Researcher: The target is ADP-ribose 1''-phosphate phosphatase from Wickerhamomyces, possibly a single domain of it: MSINYIKGDLLKLLKSPIQKYILHSCNCLGSWGGGFAYQLSNRYPQARQAYERYCSDNTNTLGTAILIPSDDHKYQIICLFTSMGGGGLQDSPNEILKNTEKALNHLKTKIDEDSEIHMPMINSGIFRTPWEDTTNILQKFNYKYNVYVL

The starting design is a 92-residue minibinder: MTNEELIKEIRERALQILKRKIKKIRKTFGKKEADRIIRELEEPYAEILKIIQEAIEEGNQEEVYNALKNGKVDEEFVKAIKKIYEKFKKKQ

Computed backbone of the complex, before any changes:
Amino acid sequence: MSINYIKGDLLKLLKSPIQKYILHSCNCLGSWGGGFAYQLSNRYPQARQAYERYCSDNTNTLGTAILIPSDDHKYQIICLFTSMGGGGLQDSPNEILKNTEKALNHLKTKIDEDSEIHMPMINSGIFRTPWEDTTNILQKFNYKYNVYVL
Amino acid sequence: MTNEELIKEIRERALQILKRKIKKIRKTFGKKEADRIIRELEEPYAEILKIIQEAIEEGNQEEVYNALKNGKVDEEFVKAIKKIYEKFKKKQ
Repeated sequence: MSINYIKGDLLKLLKSPIQKYILHSCNCLGSWGGGFAYQLSNRYPQARQAYERYCSDNTNTLGTAILIPSDDHKYQIICLFTSMGGGGLQDSPNEILKNTEKALNHLKTKIDEDSEIHMPMINSGIFRTPWEDTTNILQKFNYKYNVYVL
Repeated sequence: MTNEELIKEIRERALQILKRKIKKIRKTFGKKEADRIIRELEEPYAEILKIIQEAIEEGNQEEVYNALKNGKVDEEFVKAIKKIYEKFKKKQ
């Protein structure tokens, strides 16, 4: 397990055709928020559509993870379902942390334990909730995290 | 049933209704128009849920009914949430 911090825009800095995982947190309504989720949806509109369809067709997704291939097939997008709603409808910080852990535990059934993950600073409450709470959860798993900070 | 359990049940039902409406909006409208309509739909849901939660925490029954009467939400929301709230009050 490692947590590396990389200064820069994740979507501009990923250049390798080697299979890589892009992780972000998302809601169960299938509604897109701002920030990284918005950038990801603009870059990969077919992946956005797959996420929306998955939310439309499935219930009980909170605390789970799925993989959606990026439109160019270079990456697997890991969607962690950490909140029922987004924006003004998001769950409490404690529920988001609880469901982040549940979703990462579910992810263990889908990717190798030591996989390399590229991600923003997830859980958009970061300006109100210490990033430390999220890192305490990340440290419970064996992934190699690359966290992109602007 | 506690106030916390009531608020959770109300929130869960509200978000179930919202999810179904989002699905229908995406089937009916183009992507940009659907996104706009969905944002406009989500805002009053967020606002009324906050008001109702605060009213329940304060024990202010009149404010719960006032929020449901005056909120900018659809009748399906109002009927579903009123039913949950009235069932809770009967057990008190």

Where do they meet?

Modeller: Largely at the target's loops. Its Leu29 and Leu89 offer hydrophobic surfaces amid exposed backbone, while a helix presents Arg48, Gln49 and Glu52. The binder faces them with its first helix, including Arg11 through Arg26, and its second, including Lys31 through Ala46. All structures and outcomes here come from comparing computed predictions, without measurement. Each design is judged against the parent sequence, the best so far.

Researcher: Binder Arg26 forms a salt bridge with target Glu52 and a hydrogen bond to the Gly30 backbone, while binder Ala46 rests against target Gly88 and Leu89. Can I order R26E with A46E without worrying about losing binding?

Modeller: No, predicted binding drops sharply. No reliable binding arrangement emerges. Glutamate could repel target Glu52 from position 26 or fit poorly at 46, but the effects cannot be separated.

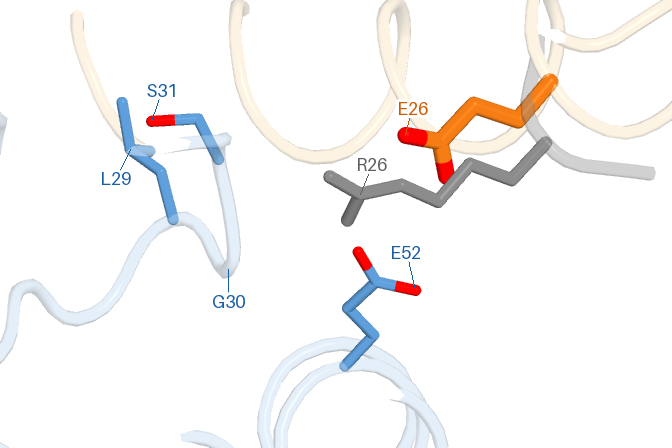
Binder R26E is shown with the old side chain gray, the new one orange, and target Leu29, Gly30, Ser31 and Glu52 blue. Each close-up shows one of several predicted models, with close polar atoms joined by dashes; some don't hold up in repeat predictions, and the text doesn't count them.

Researcher: Binder Arg11 pairs with target Asp91 and hydrogen-bonds to the backbone of Leu89 and Gln90. Should I expect R11F to boost binding?

Modeller: No, expect a large decline. Phenylalanine finds no lasting contact, and binder Lys19 loses its bond to target Cys28. This loop probably needs the charge and hydrogen-bond donors that arginine supplies.

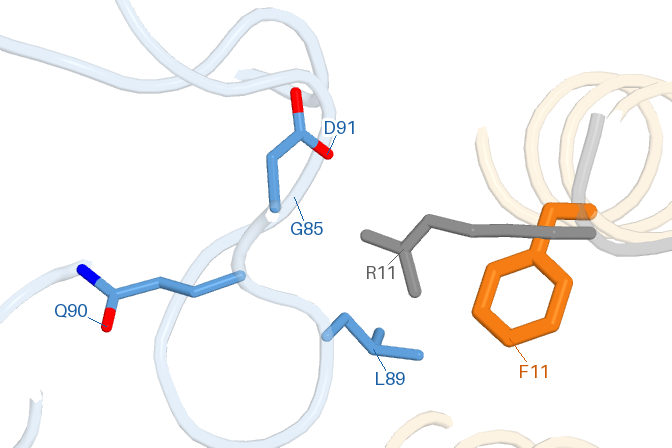
Binder R11F is shown with target Leu89, Gln90 and Asp91.

Researcher: Binder Asp35 pairs with target Arg48, though it lies near the like-charged Glu52. What would you anticipate from D35W plus R11H, which replaces that same loop-binding arginine?

Modeller: A large predicted decline. Binder Trp35 meets target Trp32, but His11 only grazes target Leu89 and Asp91. Losing the salt bridges at both positions is a plausible cause.

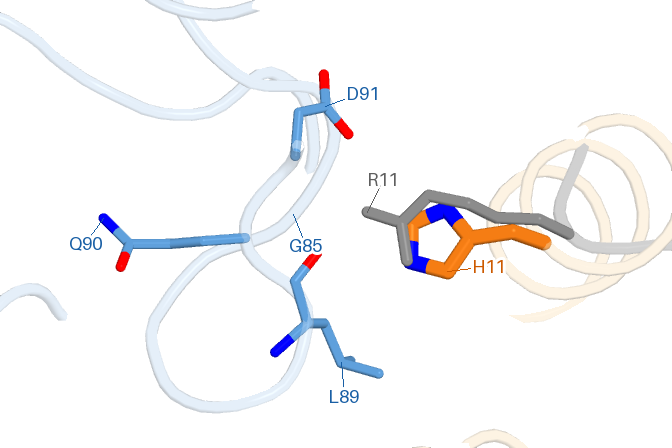
Binder R11H is shown with target Leu89, Gln90 and Asp91.

Researcher: Binder Ile22 leans on target Leu29. Is the I22M variant a weaker or stronger partner?

Modeller: Apparently neither, in the prediction. Methionine keeps that contact, suggesting that another sizeable hydrophobic side chain serves equally well. The parent sequence stays.

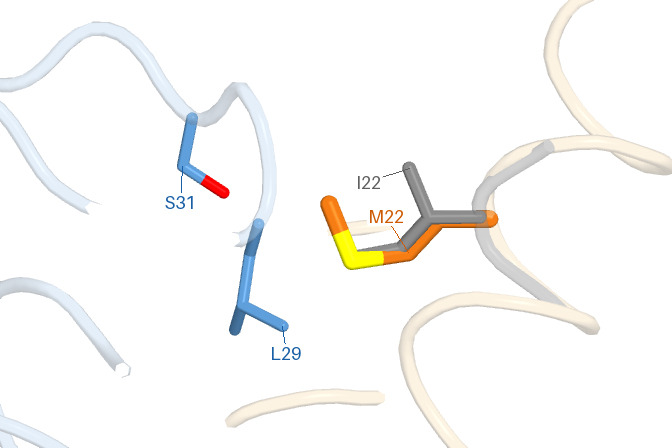
Binder I22M is shown with target Leu29 and Ser31.

Researcher: Binder Lys19 also touches target Leu29, and hydrogen-bonds to the backbone of Cys28, Cys55 and Asn58. What is the expected outcome of K19R with I22V?

Modeller: Probably diminished binding. Arginine trades the bond to target Cys28 for one to Ser56, while valine scarcely reaches Leu29. Either the rearranged bonds or the thinner packing could contribute.

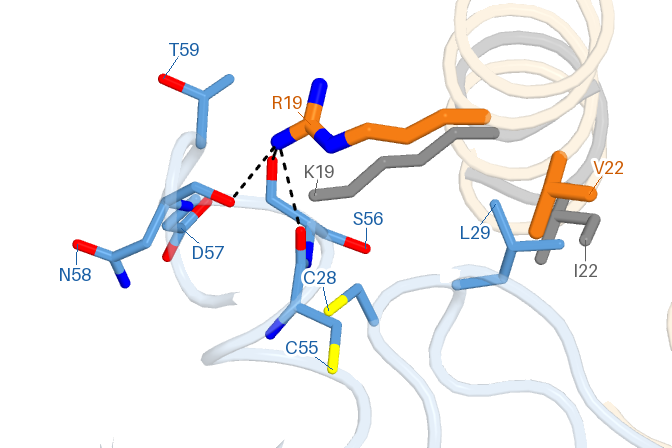
Binder K19R and I22V are shown with target Cys28, Leu29, Cys55, Ser56 and Asn58.

Researcher: Does D35E with A46L improve recognition? These alter the binder's salt bridge to target Arg48 and its contact with Gly88 and Leu89.

Modeller: No, predicted recognition worsens greatly, and the binder cannot be placed with confidence. Leucine may crowd the target loop where alanine fits, although D35E could share the blame.

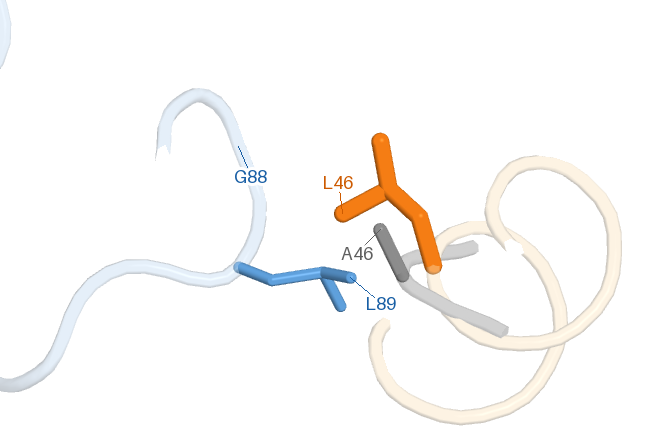
Binder A46L is shown with target Gly88 and Leu89.

Researcher: Binder Lys31 lies against target Arg48, positive beside positive. Can I safely order K31Q together with K19L, which replaces the backbone-bonding lysine?

Modeller: Yes, binding is predicted to hold steady, so the parent sequence stays. Binder Gln31 still touches target Arg48, and Leu19 keeps target Leu29 but loses the hydrogen bonds. Reduced repulsion may offset that loss.

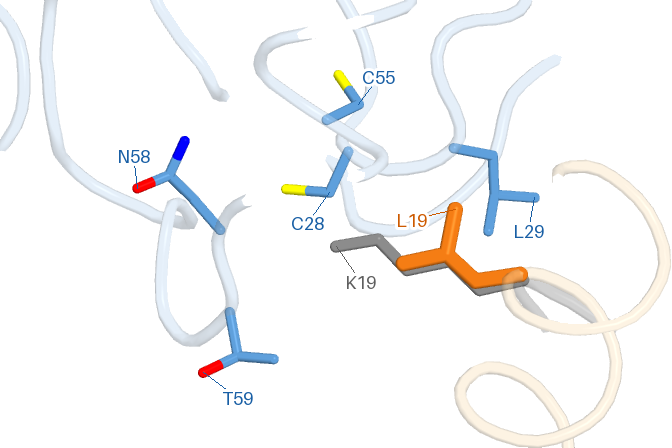
Binder K19L is shown with target Cys28, Leu29, Cys55 and Asn58.

Researcher: Should I expect a boost from K19Q alone, putting an amide beside that target backbone?

Modeller: No, expect no real change. Glutamine touches target Leu29 without lysine's hydrogen bonds, and binder Asp35 loses its salt bridge. Binder Arg26 gains a bond to the target's Leu29 backbone, which may compensate.

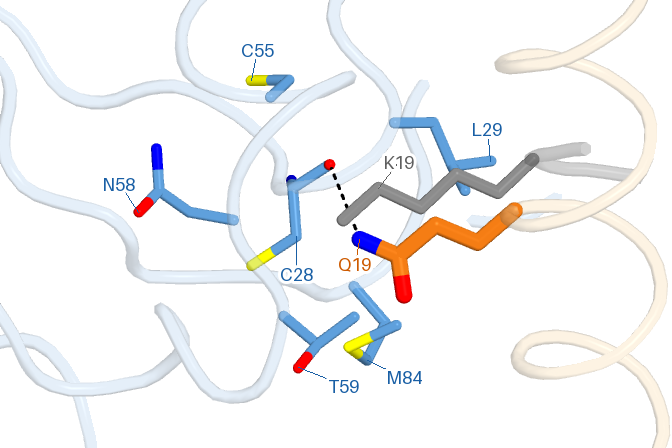
Binder K19Q is shown with target Cys28, Leu29, Cys55 and Asn58.

Researcher: Binder Glu42 hydrogen-bonds to target Ser31 and touches Leu89. What would you anticipate from E42M, with K19Y at the backbone-bonding position?

Modeller: Essentially no predicted change. Methionine lies against both of glutamate's partners. Tyrosine contacts target Leu29, Cys55 and Thr59 and bonds to the Cys55 and Ser56 backbone, while binder Leu18 leaves target Leu29. Gains and losses may cancel.

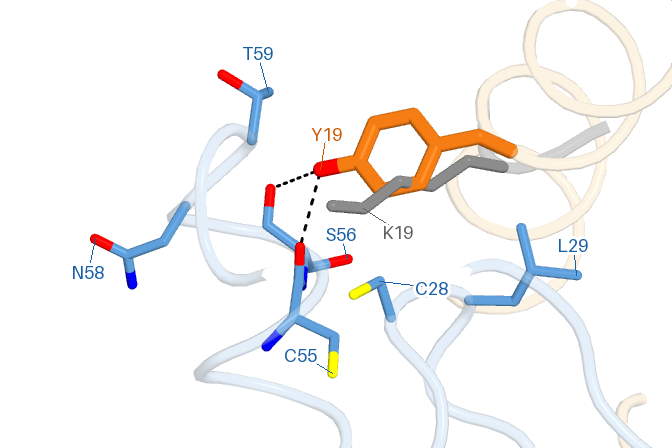
Binder K19Y is shown with target Leu29, Cys55, Ser56 and Thr59.

Researcher: K31Q alone removes the positive charge beside target Arg48. Is that variant a weaker or stronger partner?

Modeller: Stronger, the prediction suggests, and it becomes the parent sequence. Glutamine stays against target Arg48 and adds a hydrogen bond to Gln49. Exchanging repulsion for a polar bond probably explains the gain.

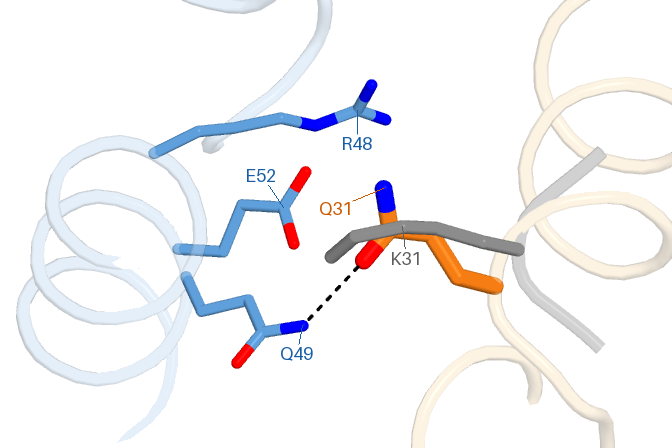
Binder K31Q is shown with target Arg48, Gln49 and Glu52.

Researcher: On this background, what is the expected outcome of K19L with E42Q, replacing the residues bonded to the target's backbone and its Ser31?

Modeller: Probably diminished binding. Binder Gln42 preserves glutamate's contacts, but Leu19 loses the backbone bonds and Gln31 loses its bond to target Gln49. This fits leucine cancelling the benefit of K31Q earlier, though E42Q may also matter.

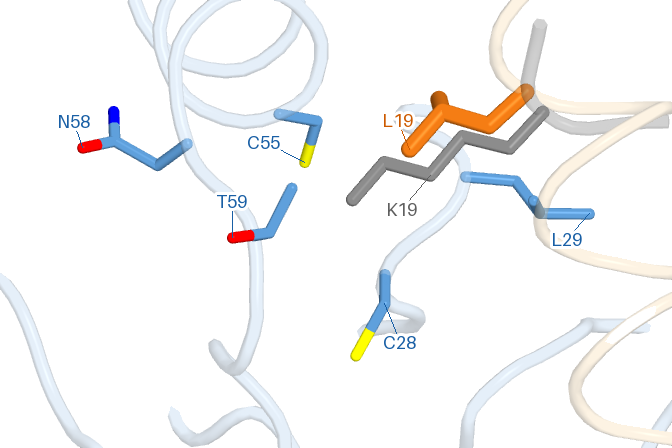
Binder K19L is shown with target Cys28, Leu29, Cys55 and Asn58.

Researcher: Binder Glu12 has no persistent contact, and Leu15 sits against target Leu89. Does E12T with L15N confer improved recognition?

Modeller: Yes, predicted recognition improves, and both enter the parent sequence. Binder Asn15 touches target Met84 and hydrogen-bonds to the Leu89 backbone, a bond binder Arg11 gives up. Binder Lys8 gains a salt bridge with target Glu95. Threonine makes no consistent contact, but removing a negative charge near the target's acidic residues might help, so neither substitution gets sole credit.

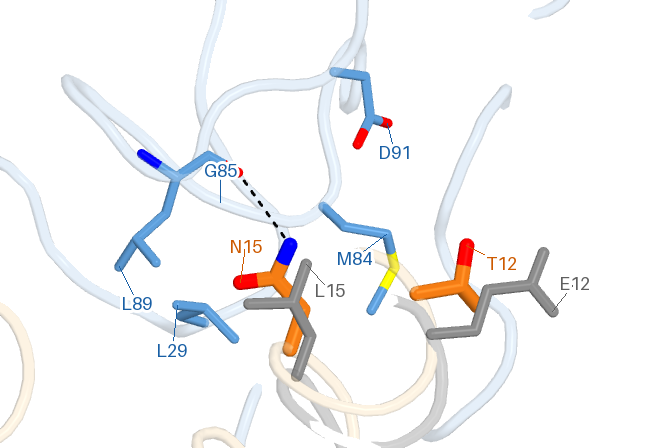
Binder L15N and E12T are shown with target Met84, Leu89 and Asp91.

Researcher: Can I order K8Y with A46P without losing binding? Binder Lys8 now pairs with target Glu95, and Ala46 still meets target Gly88 and Leu89.

Modeller: No, binding is predicted to fall steeply. Tyrosine has no stable partner. Proline keeps alanine's contacts, but binder Leu18 loses both target leucines. The missing salt bridge, a helix strained by proline, or both could be responsible.

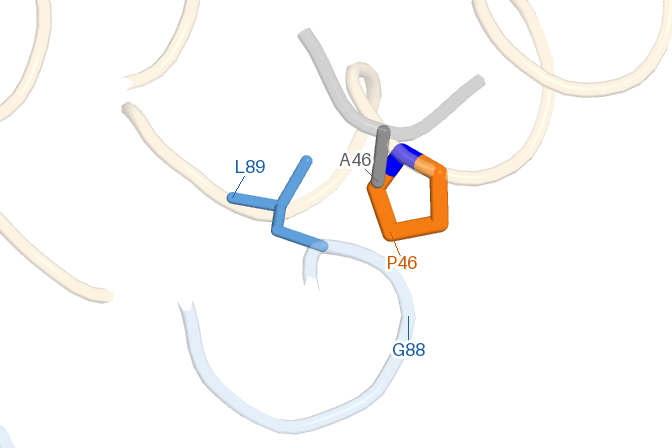
Binder A46P is shown with target Gly88 and Leu89.

Researcher: Binder Arg11 now touches target Asp91 and pairs with Glu95, while binder Gln31 bonds to target Gln49. Should I expect a boost from R11K with Q31K?

Modeller: No, expect a decline. Binder Lys11 bonds only to the target's Gln90 backbone. Binder Lys31 pairs with target Glu52, but Asp35 loses its bridge to target Arg48. Charge alone may be insufficient at position 11, though undoing K31Q could also explain the result.

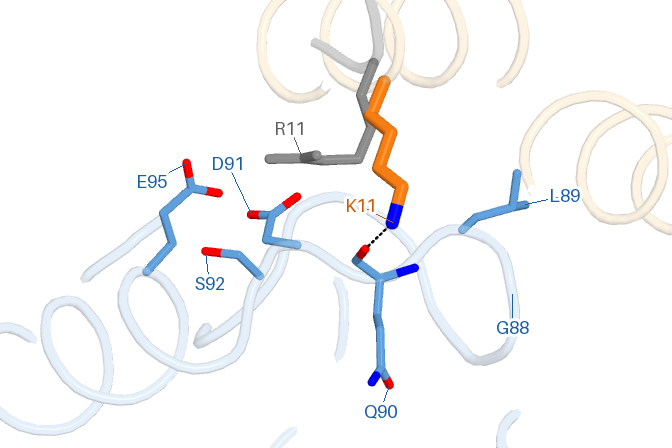
Binder R11K is shown with target Gln90, Asp91 and Glu95.

Researcher: Binder Arg26 holds target Gly30 and Glu52, and binder Glu42 touches target Leu89. What would you anticipate from R26Y with E42D?

Modeller: A large decline in predicted binding. Tyrosine bonds to target Arg48 and touches Glu52, but arginine's salt bridge and backbone bond disappear. Aspartate hardly reaches target Leu89, and binder Lys8 and Asn15 lose their polar links. Together, the substitutions may unsettle the whole interface.

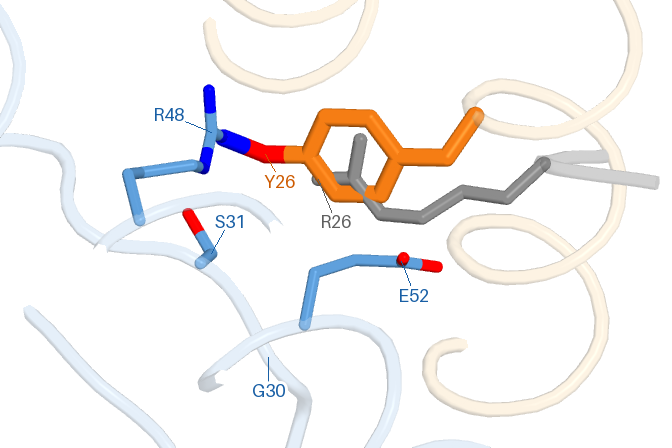
Binder R26Y is shown with target Gly30, Arg48 and Glu52.

Researcher: Binder Leu18 touches both target Leu29 and Leu89. Is the L18F variant a weaker or stronger partner?

Modeller: Weaker, as modelled. Phenylalanine keeps both contacts, but binder Lys8 loses its salt bridge and Lys23 loses its hold on target Ser56. The bulkier ring may shift how the first helix sits.

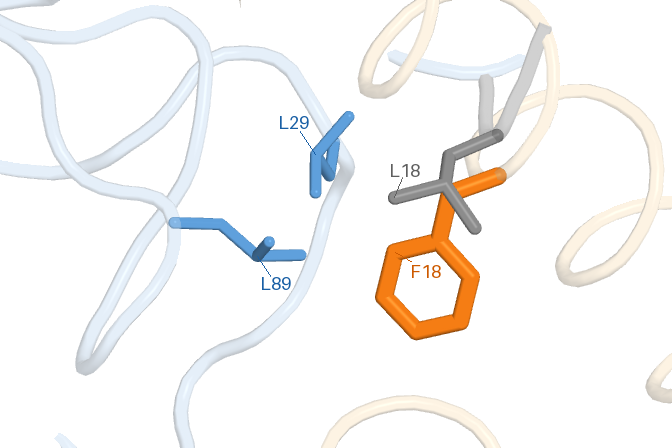
Binder L18F is shown with target Leu29 and Leu89.

Researcher: Binder Ile22 rests on target Leu29, while binder Tyr45 just brushes target Leu89. What is the expected outcome of I22V with Y45L?

Modeller: Probably unchanged binding, so neither is kept. Valine nearly loses target Leu29, while the new leucine settles against target Leu89. Better packing on one side may balance poorer packing on the other.

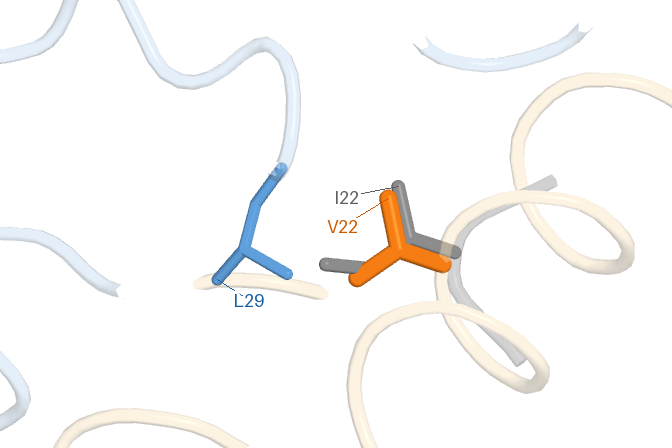
Binder I22V is shown with target Leu29.

Researcher: Binder Lys19 still bonds to the target backbone, and Leu49, in the binder's second helix, only skims target Leu89. Does K19H with L49F improve recognition?

Modeller: Yes, modelled recognition improves, and both are kept. Histidine contacts target Leu29 and Thr59 and retains the Cys55 backbone bond, while phenylalanine lies against target Leu89. Binder Gln16 also reaches target Met84, and Gln31 bonds to target Glu52. The rings may fill the interface better, although binder Leu18 and Glu42 leave target Leu89, and neither substitution is isolated.

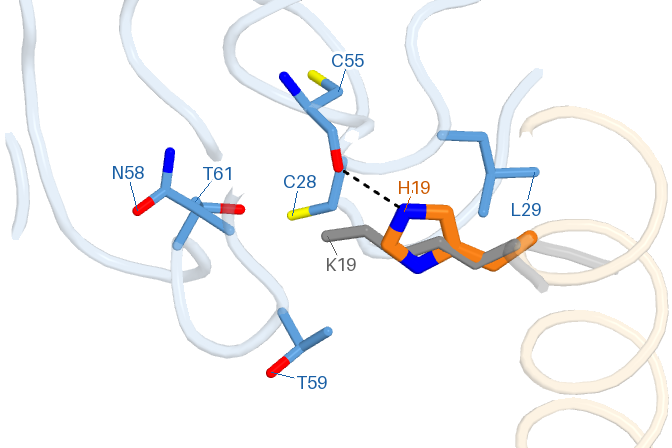
Binder K19H is shown with target Leu29, Cys55 and Thr59.

Researcher: Which design is best overall?

Modeller: The one carrying E12T, L15N, K19H, K31Q and L49F. It is predicted to bind far better than the start, with a confidently modelled interface: MTNEELIKEIRTRANQILHRKIKKIRKTFGQKEADRIIRELEEPYAEIFKIIQEAIEEGNQEEVYNALKNGKVDEEFVKAIKKIYEKFKKKQ

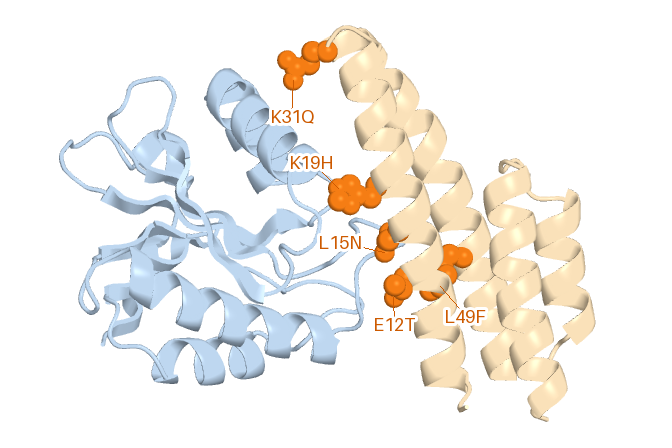
The final complex shows the target in pale blue, the binder in pale orange, and the substituted side chains as orange spheres.

Researcher: What does this target want from a binder?

Modeller: The predictions favor a hydrophobic center flanked by positive side chains. On one side, binder Arg11 pairs with target Asp91 and Glu95, supported by binder Lys8. On the other, binder Arg26 holds target Glu52 and the Gly30 backbone. Every design replacing one of these fares worse, though only Arg11 is changed alone.

In the center, binder Leu18 and Ile22 cover target Leu29, with leucine preferred to phenylalanine at 18 and methionine tolerated at 22. Target Leu89 is met by the binder's small Ala46 and aromatic Phe49. Around them, binder Asn15 and His19 bond to exposed target backbone, although position 19 accepts varied side chains. Beside target Arg48, the favored design has neutral Gln31 and acidic Asp35.

The predictions argue against lysine at binder position 31 and extra bulk at 18. They also discourage larger residues or proline at 46, though that evidence comes only from paired substitutions.